Fitting a minibinder to a bacterial deaminase

A lone tryptophan sat on one strand of the target, with isoleucine and valine just before it and helices rich in charged residues nearby. The target was a bacterial CMP/dCMP-type deaminase domain-containing protein, and its designed partner was a helical minibinder of 69 residues.

Target sequence: MKTPEELMRLAMEEAELSVKKGNGPFAVVVVDQGGNIVWKDHDRQKELTDPTAHGEINAIRHLCKSLGTMSLKGYTFVTTSEPCPTCLTGMIKAKVSRNYYGAKTENTASLPLSAKYLASFAKKYPIEVIGGILAEETLSQRERLFGIK

Starting binder sequence: MSELEKAKELASELLKTAEVIKEKSSDNDPEANKLLKSIMHESEDLAVKFNDPEIHKKASRVFQLYLPQ

The two are predicted to dock like this:
Amino acid sequence: MKTPEELMRLAMEEAELSVKKGNGPFAVVVVDQGGNIVWKDHDRQKELTDPTAHGEINAIRHLCKSLGTMSLKGYTFVTTSEPCPTCLTGMIKAKVSRNYYGAKTENTASLPLSAKYLASFAKKYPIEVIGGILAEETLSQRERLFGIK
Amino acid sequence: MSELEKAKELASELLKTAEVIKEKSSDNDPEANKLLKSIMHESEDLAVKFNDPEIHKKASRVFQLYLPQ
């Protein structure tokens, strides 16, 4: 079973791929109820001309379609950056149980709402949000990759 | 043939190719892993582009063949 840090390193590899493809430096790794890695995805906003095509949203769409369900209860999303409000609320809607994130997101597009603050309103389908997983490494990576773009 | 039907055929071919590579190679073969990784990414891109349940299921299968356990 991989640690949150090991999972974050895999997500960081996926973020490198995202930028090589011309997308933003953001990625996710998804773990099921049994602790198995079931998917990896990345930002595809430019690739798909879709401002909602963040790695988290792409992974939700894939897993729900592949599994034939709208519920990802028991699943963990490991994200290189703190999820933006779109993605955090998307994870709540999909009933995702846990989010580990790396670097904090301070300049979300139009909404300065933290993932932990938004998660505090999720009463029926709670989501545990834990930040700071390899925060220095993920921040350094994100800053370097933004310079490439 | 429609773009979706072409994509379904390609997803099937990608899965079949990944299965053959996995069957004929050892778990530590770096050339096989490189090919599997490339096939996995192409399968993922198809699933995202067409958003079709059949293509998504095949992409999950390719992902499982690639990911070392």

Every structure and every effect on binding described here was computed, from a prediction model's assessment of the interface, and none was measured. Each candidate was made from the parent sequence, meaning the best design up to that point, and was compared with it. The starting binder could not be placed on the target with confidence.

The first candidate carried three edits in the binder's third helix: asparagine in place of Lys57, glutamate in place of Ser60 and tyrosine in place of Phe63. It was disfavored by the calculation. Neither design had a reliable position on the target, so no contact explained the decline, and no single edit could be blamed.

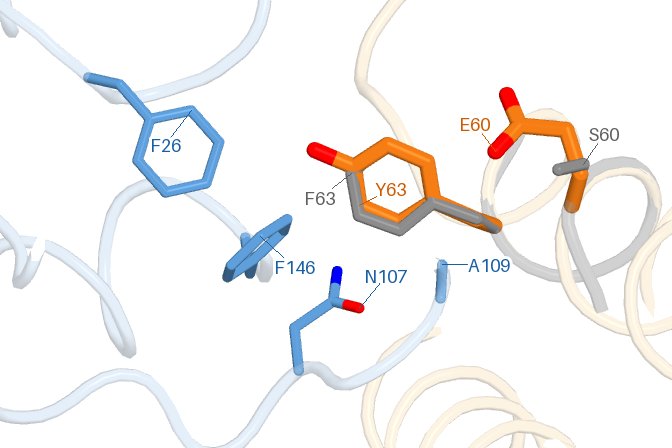
Tyrosine in place of Phe63 and glutamate in place of Ser60, with the old binder laid onto the new pose, old side chains gray, new ones orange, and target Phe26, Asn107, Ala109 and Phe146 blue. Throughout, dashed lines are the polar contacts of just the one model drawn; only those that persist from model to model count as bonds in the text.

Valine in place of binder Phe63 was predicted to be deleterious. Valine is much smaller than phenylalanine, and its branch next to the backbone suits a helix poorly. Either property might have mattered, but the placement remained too uncertain to say.

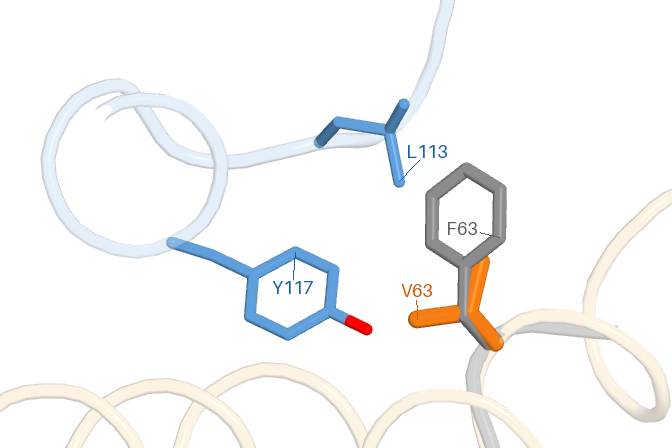
Valine in place of Phe63, with the old binder laid onto the new pose beside target Leu113 and Tyr117.

Methionine in place of Phe63 was also disfavored by the calculation. Methionine is hydrophobic and comfortable in a helix, which suggested that those qualities were not enough to replace the ring. Again there were no dependable contacts to consult.

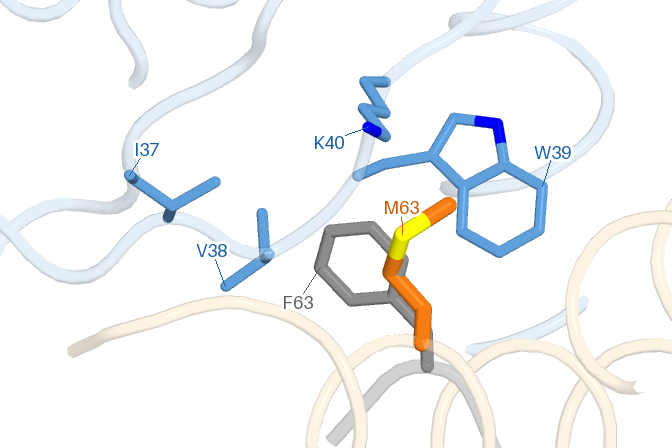
Methionine in place of Phe63, with target Ile37, Val38, Trp39 and Lys40.

Arginine in place of Gln64, also in the third helix, was predicted to be strongly beneficial, and this candidate became the parent sequence. The binder now had a defined position on the target. Yet Arg64 itself made no consistent contact across the interface, so its contacts did not explain the large gain.

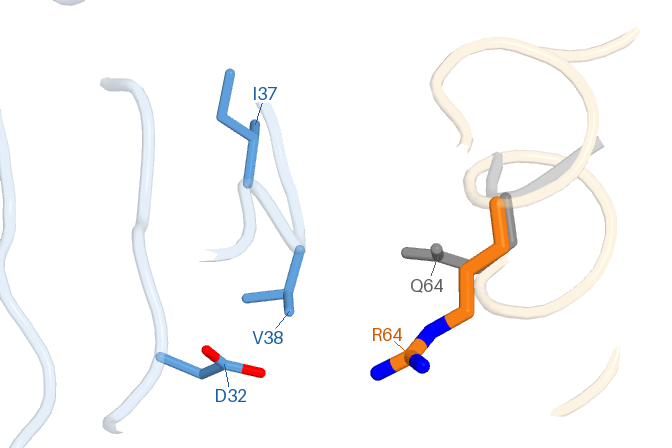
Arginine in place of Gln64, with target Asp32, Ile37 and Val38.

Tyrosine in place of Lys57 was strongly disfavored by the calculation. The lysine had rested against target Ser66 from the third helix, and with tyrosine the binder could no longer be placed reliably. A broad, rigid ring may have fitted poorly where an aliphatic chain had lain.

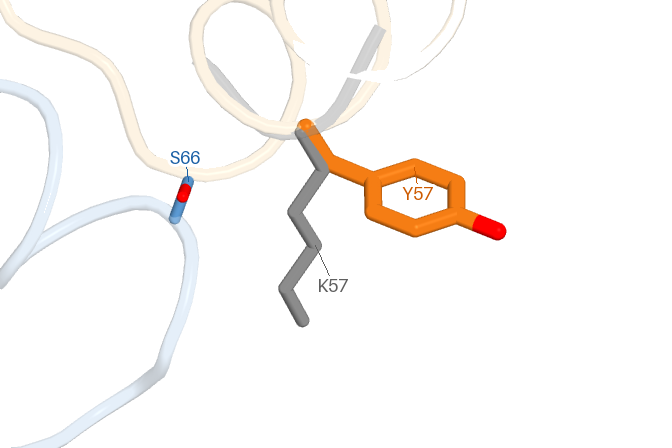
Tyrosine in place of Lys57, laid onto the parent's pose beside target Ser66.

In the second helix, proline in place of Asp45 was predicted to be highly deleterious. The aspartate had formed salt bridges with target Lys21 and Arg44, despite lying near the like charge of target Glu47. Proline removed the carboxylate and lacks the backbone hydrogen bond donor that a helix uses. Either loss could explain why the placement became uncertain.

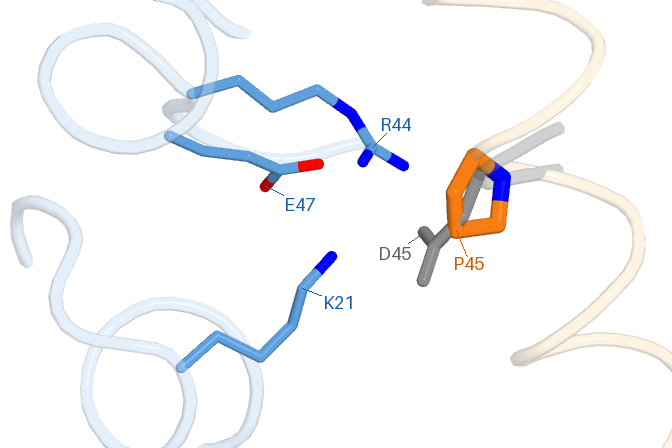
Proline in place of Asp45, laid onto the parent's pose with target Lys21, Arg44 and Glu47.

The next candidate combined aspartate in place of Lys37, isoleucine in place of Val48 and arginine in place of Ala59. The calculation strongly disfavored it and found no dependable pose. Binder Lys37 had made no regular contact, whereas Val48 had nestled against target Arg44 and Leu48, and Ala59 against target Trp39. Larger side chains might have crowded either spot, but the edits were not tested separately.

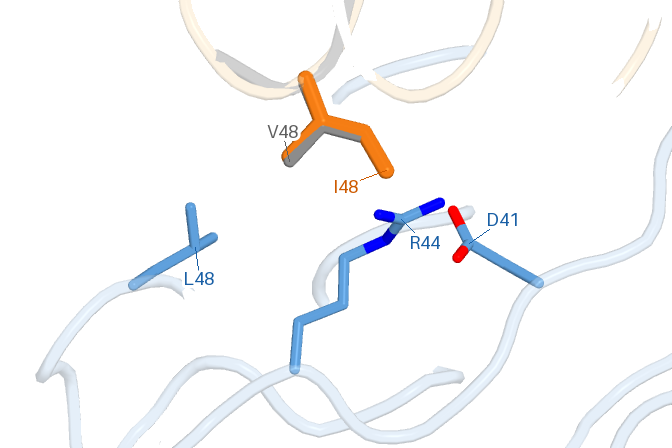
Isoleucine in place of Val48, superimposed on the parent's pose with target Asp41, Arg44 and Leu48.

Alanine in place of Phe63 was predicted to be strongly deleterious. In the parent sequence, the ring lay across target Ile37, Val38, Trp39 and Lys40. A methyl group could cover little of that stretch, and the loss of nonpolar packing probably explained why the binder no longer settled convincingly.

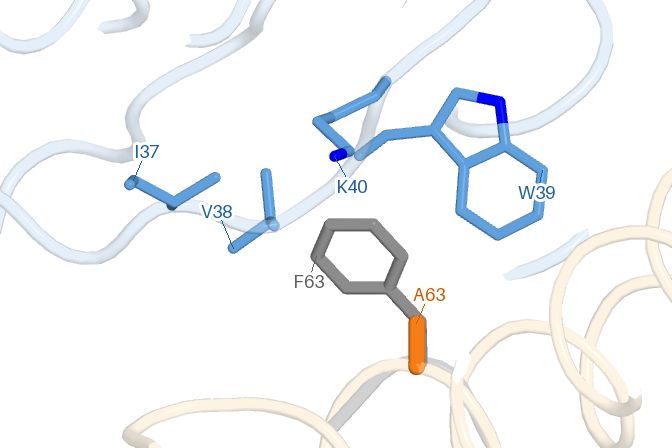
Alanine in place of Phe63, laid onto the parent's pose with target Ile37, Val38, Trp39 and Lys40.

Aspartate in place of Asn51, in the loop between the second and third helices, was favored by the calculation and joined Arg64 in the parent sequence. Asparagine had only grazed target Arg61 and Lys65. Aspartate formed salt bridges with both and also lay against that lysine. Because the two side chains have nearly the same shape, the gain most likely came from setting a negative charge beside two positive ones.

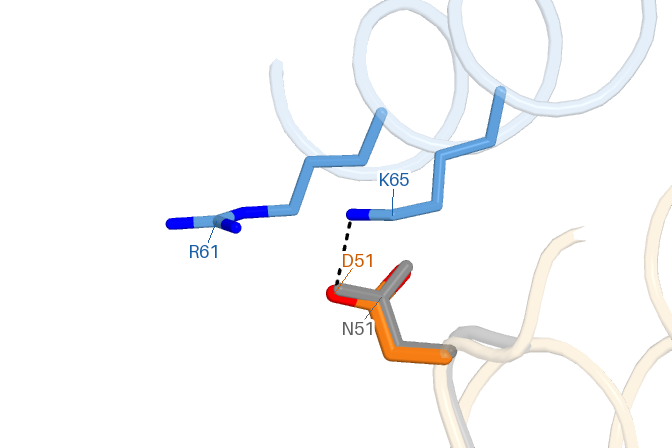
Aspartate in place of Asn51, with target Arg61 and Lys65.

Aspartate in place of Val48, in the second helix, was predicted to be highly deleterious. Valine had fitted against target Arg44 and Leu48, and the candidate had no reliable placement. A neighboring arginine can make an acid look attractive, but this spot appeared to need nonpolar contact, and shielding a carboxylate from water beside a leucine is costly.

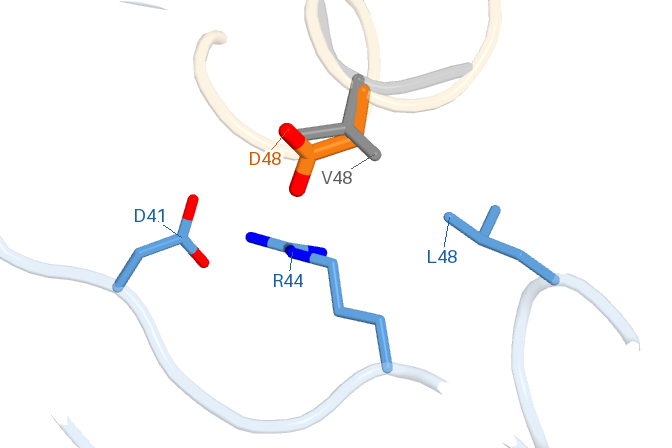
Aspartate in place of Val48, laid onto the parent's pose with target Asp41, Arg44 and Leu48.

Asparagine in place of Asp45 was strongly disfavored by the calculation. The neutral amide could not reproduce the salt bridges to target Lys21 and Arg44, and confidence in the pose was lost. Unlike proline, asparagine preserved the size and an ordinary backbone, so this result pointed more directly to the charge.

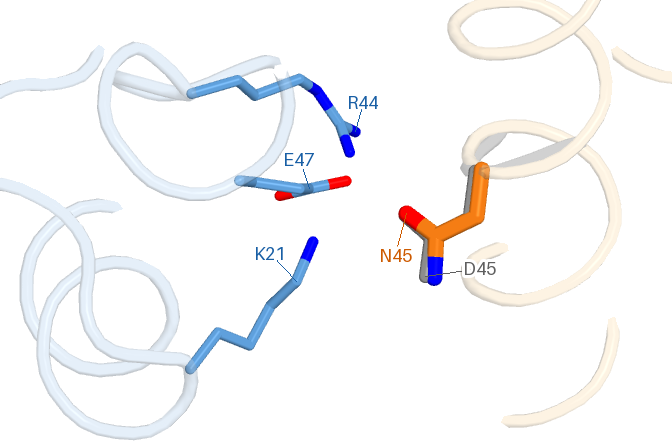
Asparagine in place of Asp45, superimposed on the parent's pose with target Lys21, Arg44 and Glu47.

Aspartate in place of Glu44, glutamate in place of Asp45 and proline in place of Asp51 were together predicted to be strongly deleterious. Binder Glu44 had leaned on target Trp39 near the like charge of target Glu14, while Asp45 and Asp51 had made salt bridges. The candidate changed the reach of two acids, removed the third and had no trustworthy pose. The share of each edit remained unknown.

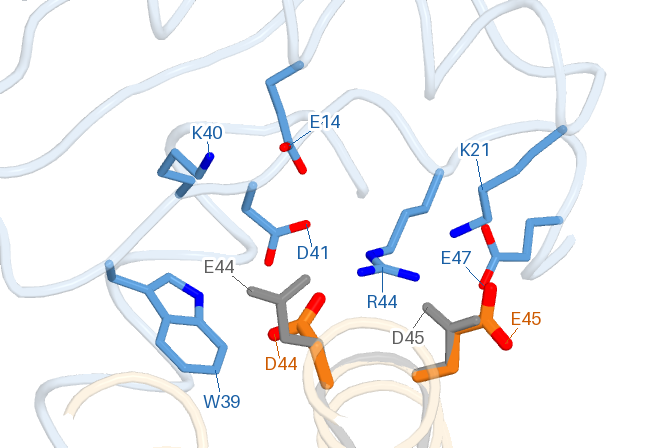
Aspartate in place of Glu44 and glutamate in place of Asp45, laid onto the parent's pose with target residues including Glu14, Lys21, Trp39, Arg44 and Glu47.

Another candidate had proline in place of Val48, arginine in place of Phe63 and asparagine in place of Gln69. It was strongly disfavored by the calculation and could not be positioned with confidence. Gln69, at the binder's tail, had touched target Asn36 and hydrogen bonded to the backbone of target Ile37. Disrupted packing at binder positions 48 and 63 was a plausible cause, though the combination could not establish it.

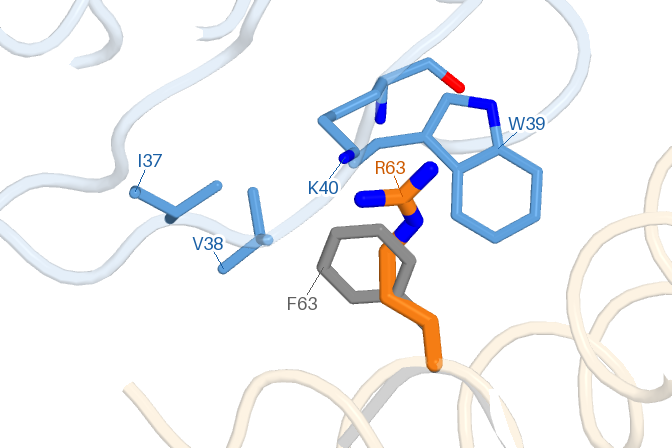
Arginine in place of Phe63, laid onto the parent's pose with target Ile37, Val38, Trp39 and Lys40.

Leucine in place of Phe63 was predicted to be highly deleterious. The binder kept a defined pose, and leucine still met target Val38, Trp39 and Lys40, but no longer reached Ile37. Elsewhere, binder Ser60 lost its hydrogen bond to target Ser66, and binder Gln69 its contact with target Asn36. Target Lys40 gained packing from binder Met40 and a salt bridge from binder Glu44, which did not compensate. The broad ring seemed to help seat the wider interface.

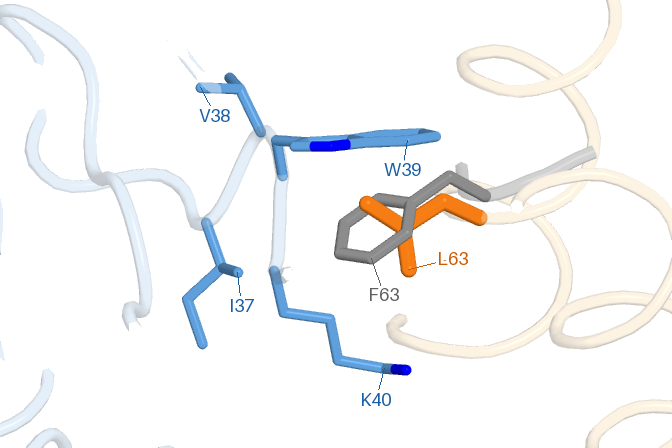
Leucine in place of Phe63, with target Ile37, Val38, Trp39 and Lys40.

Arginine in place of Asp45 was strongly disfavored by the calculation. It put a positive charge where the acid had paired with target Lys21 and Arg44, and no reliable pose remained. Any attraction to target Glu47 was apparently insufficient. As with proline and asparagine, the simplest reading was that this position needed its negative charge.

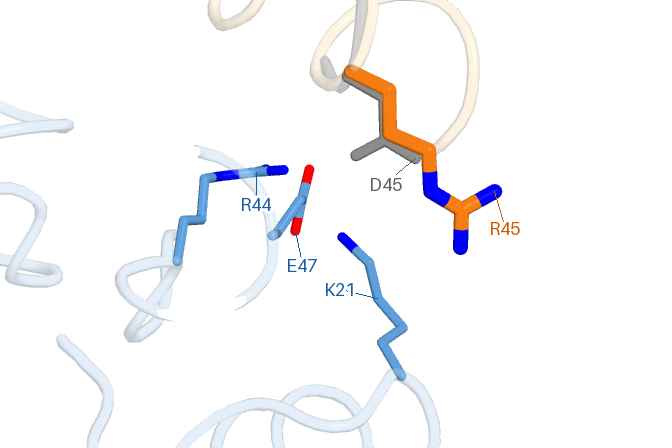
Arginine in place of Asp45, laid onto the parent's pose with target Lys21, Arg44 and Glu47.

The next candidate combined arginine in place of Glu44, alanine in place of Pro53 and glutamine in place of Arg64. It was predicted to be beneficial, and all three edits entered the parent sequence. Where binder Glu44 had faced the like charge of target Glu14, the new arginine formed salt bridges with target Glu14 and Asp41. It kept the packing against target Trp39 and hydrogen bonded to the backbone of target Lys40, although it lay close to the target's own Arg44.

In the third helix, Ala53 only brushed target Lys65, against which proline had rested, and the restored Gln64 lightly touched target Ile37 and Val38. Binder Asp51 gained a backbone hydrogen bond to target Lys65, binder Tyr66 gained packing and a hydrogen bond with target Lys40, and binder Gln69 lost its contact with target Asn36. The charge reversal offered an appealing explanation, but no candidate isolated it. Arg64, so helpful earlier, was dispensable in this combination.

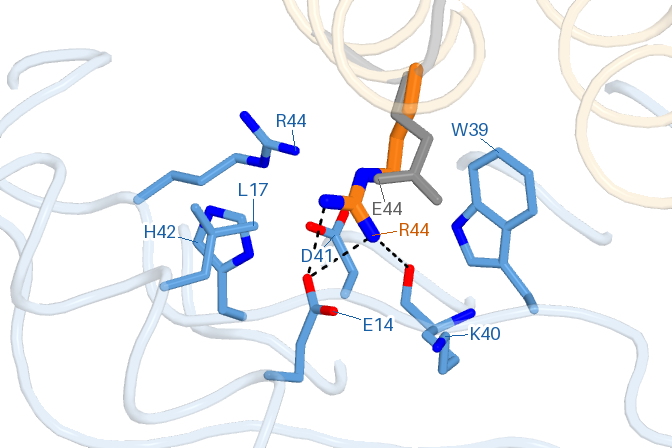
Arginine in place of binder Glu44, with target Glu14, Leu17, Trp39, Lys40, Asp41, His42 and Arg44.

Asparagine in place of His56, in the third helix, was disfavored by the calculation. Like histidine, it hydrogen bonded to target His62 and lay against target His62, Lys65 and Ser66. Binder Ala53 gained firmer contact with target Lys65, while binder Val48 lost touch with target Leu48. The smaller residue may have let the binder shift, since its own contacts did not explain the decline.

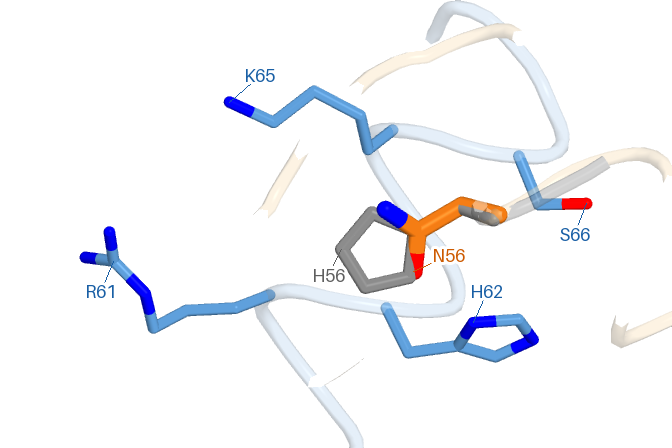
Asparagine in place of His56, with target Arg61, His62, Lys65 and Ser66.

Isoleucine in place of Lys57 was predicted to be neutral, and lysine was retained. Both side chains rested against target Ser66, so the positive charge seemed unnecessary. Tyrosine's poor showing here might therefore have reflected its bulk, though it had been tested in a different parent sequence.

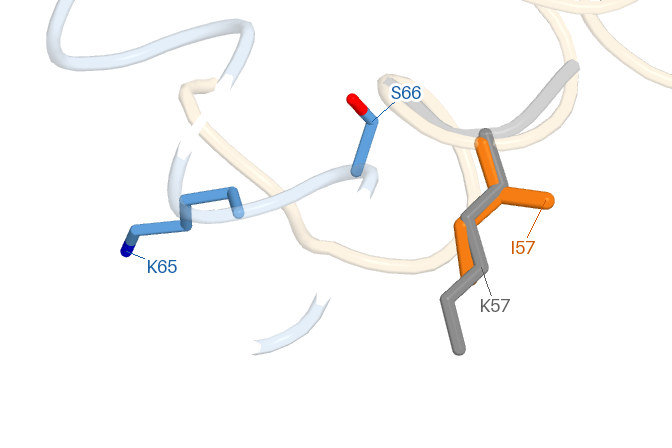
Isoleucine in place of Lys57, with target Lys65 and Ser66.

Asparagine in place of Asp51 was predicted to be strongly deleterious. Aspartate had made salt bridges with target Arg61 and Lys65 and a backbone hydrogen bond to the latter, and without it the placement became unreliable. An earlier parent sequence had held a pose with asparagine here, so the design appeared to have grown more dependent on this charge as other positions changed.

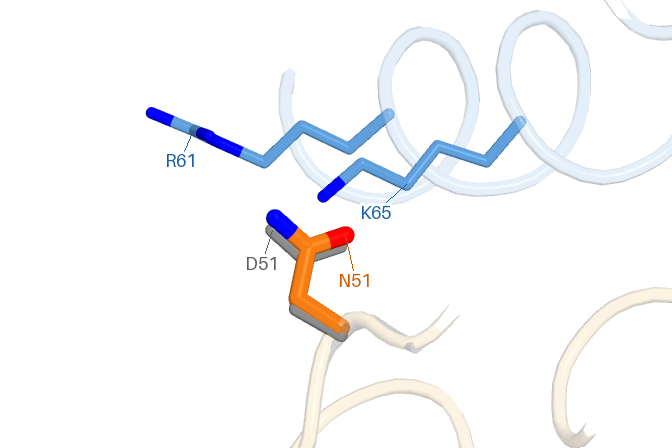
Asparagine in place of Asp51, laid onto the parent's pose with target Arg61 and Lys65.

The best design overall differed from the start by arginine in place of Glu44, aspartate in place of Asn51 and alanine in place of Pro53. The calculation strongly favored it over the starting binder and predicted its interface with confidence.

Final binder sequence: MSELEKAKELASELLKTAEVIKEKSSDNDPEANKLLKSIMHESRDLAVKFDDAEIHKKASRVFQLYLPQ

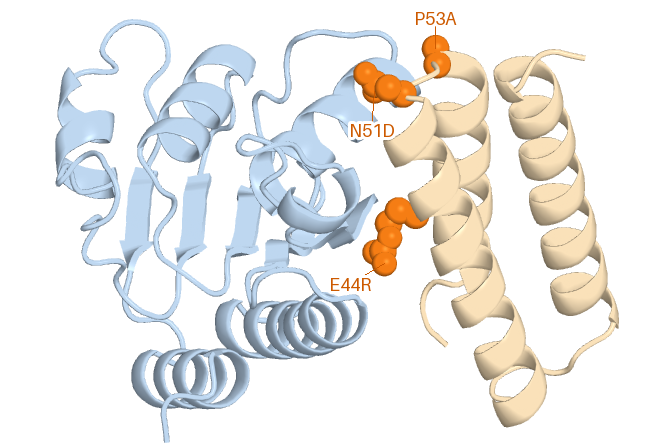
The whole final complex, with the target pale blue, the binder pale orange and the side chains that differ from the start as orange spheres.

The predictions favored a binder with phenylalanine at position 63, spread over the target from Ile37 to Lys40, and a compact nonpolar valine at 48 against target Arg44 and Leu48. They favored aspartate at 45 for target Lys21 and Arg44, and aspartate at 51 for target Arg61 and Lys65. Binder Arg44 complemented target Glu14 and Asp41, although its support came only from a combined edit. Histidine was preferred to asparagine at 56, while position 57 accepted lysine or isoleucine. Binder His41, Ser60, Tyr66 and Leu67 completed the modelled interface but were never varied alone.

The changes to avoid, by these predictions, were replacing the ring at 63 with an aliphatic side chain, neutralizing either aspartate, reversing the charge or introducing proline at 45, and putting an acid at 48 or tyrosine at 57. What the calculation favored against this target was aromatic packing along the tryptophan's strand, supported by an acid facing each of the two basic pairs.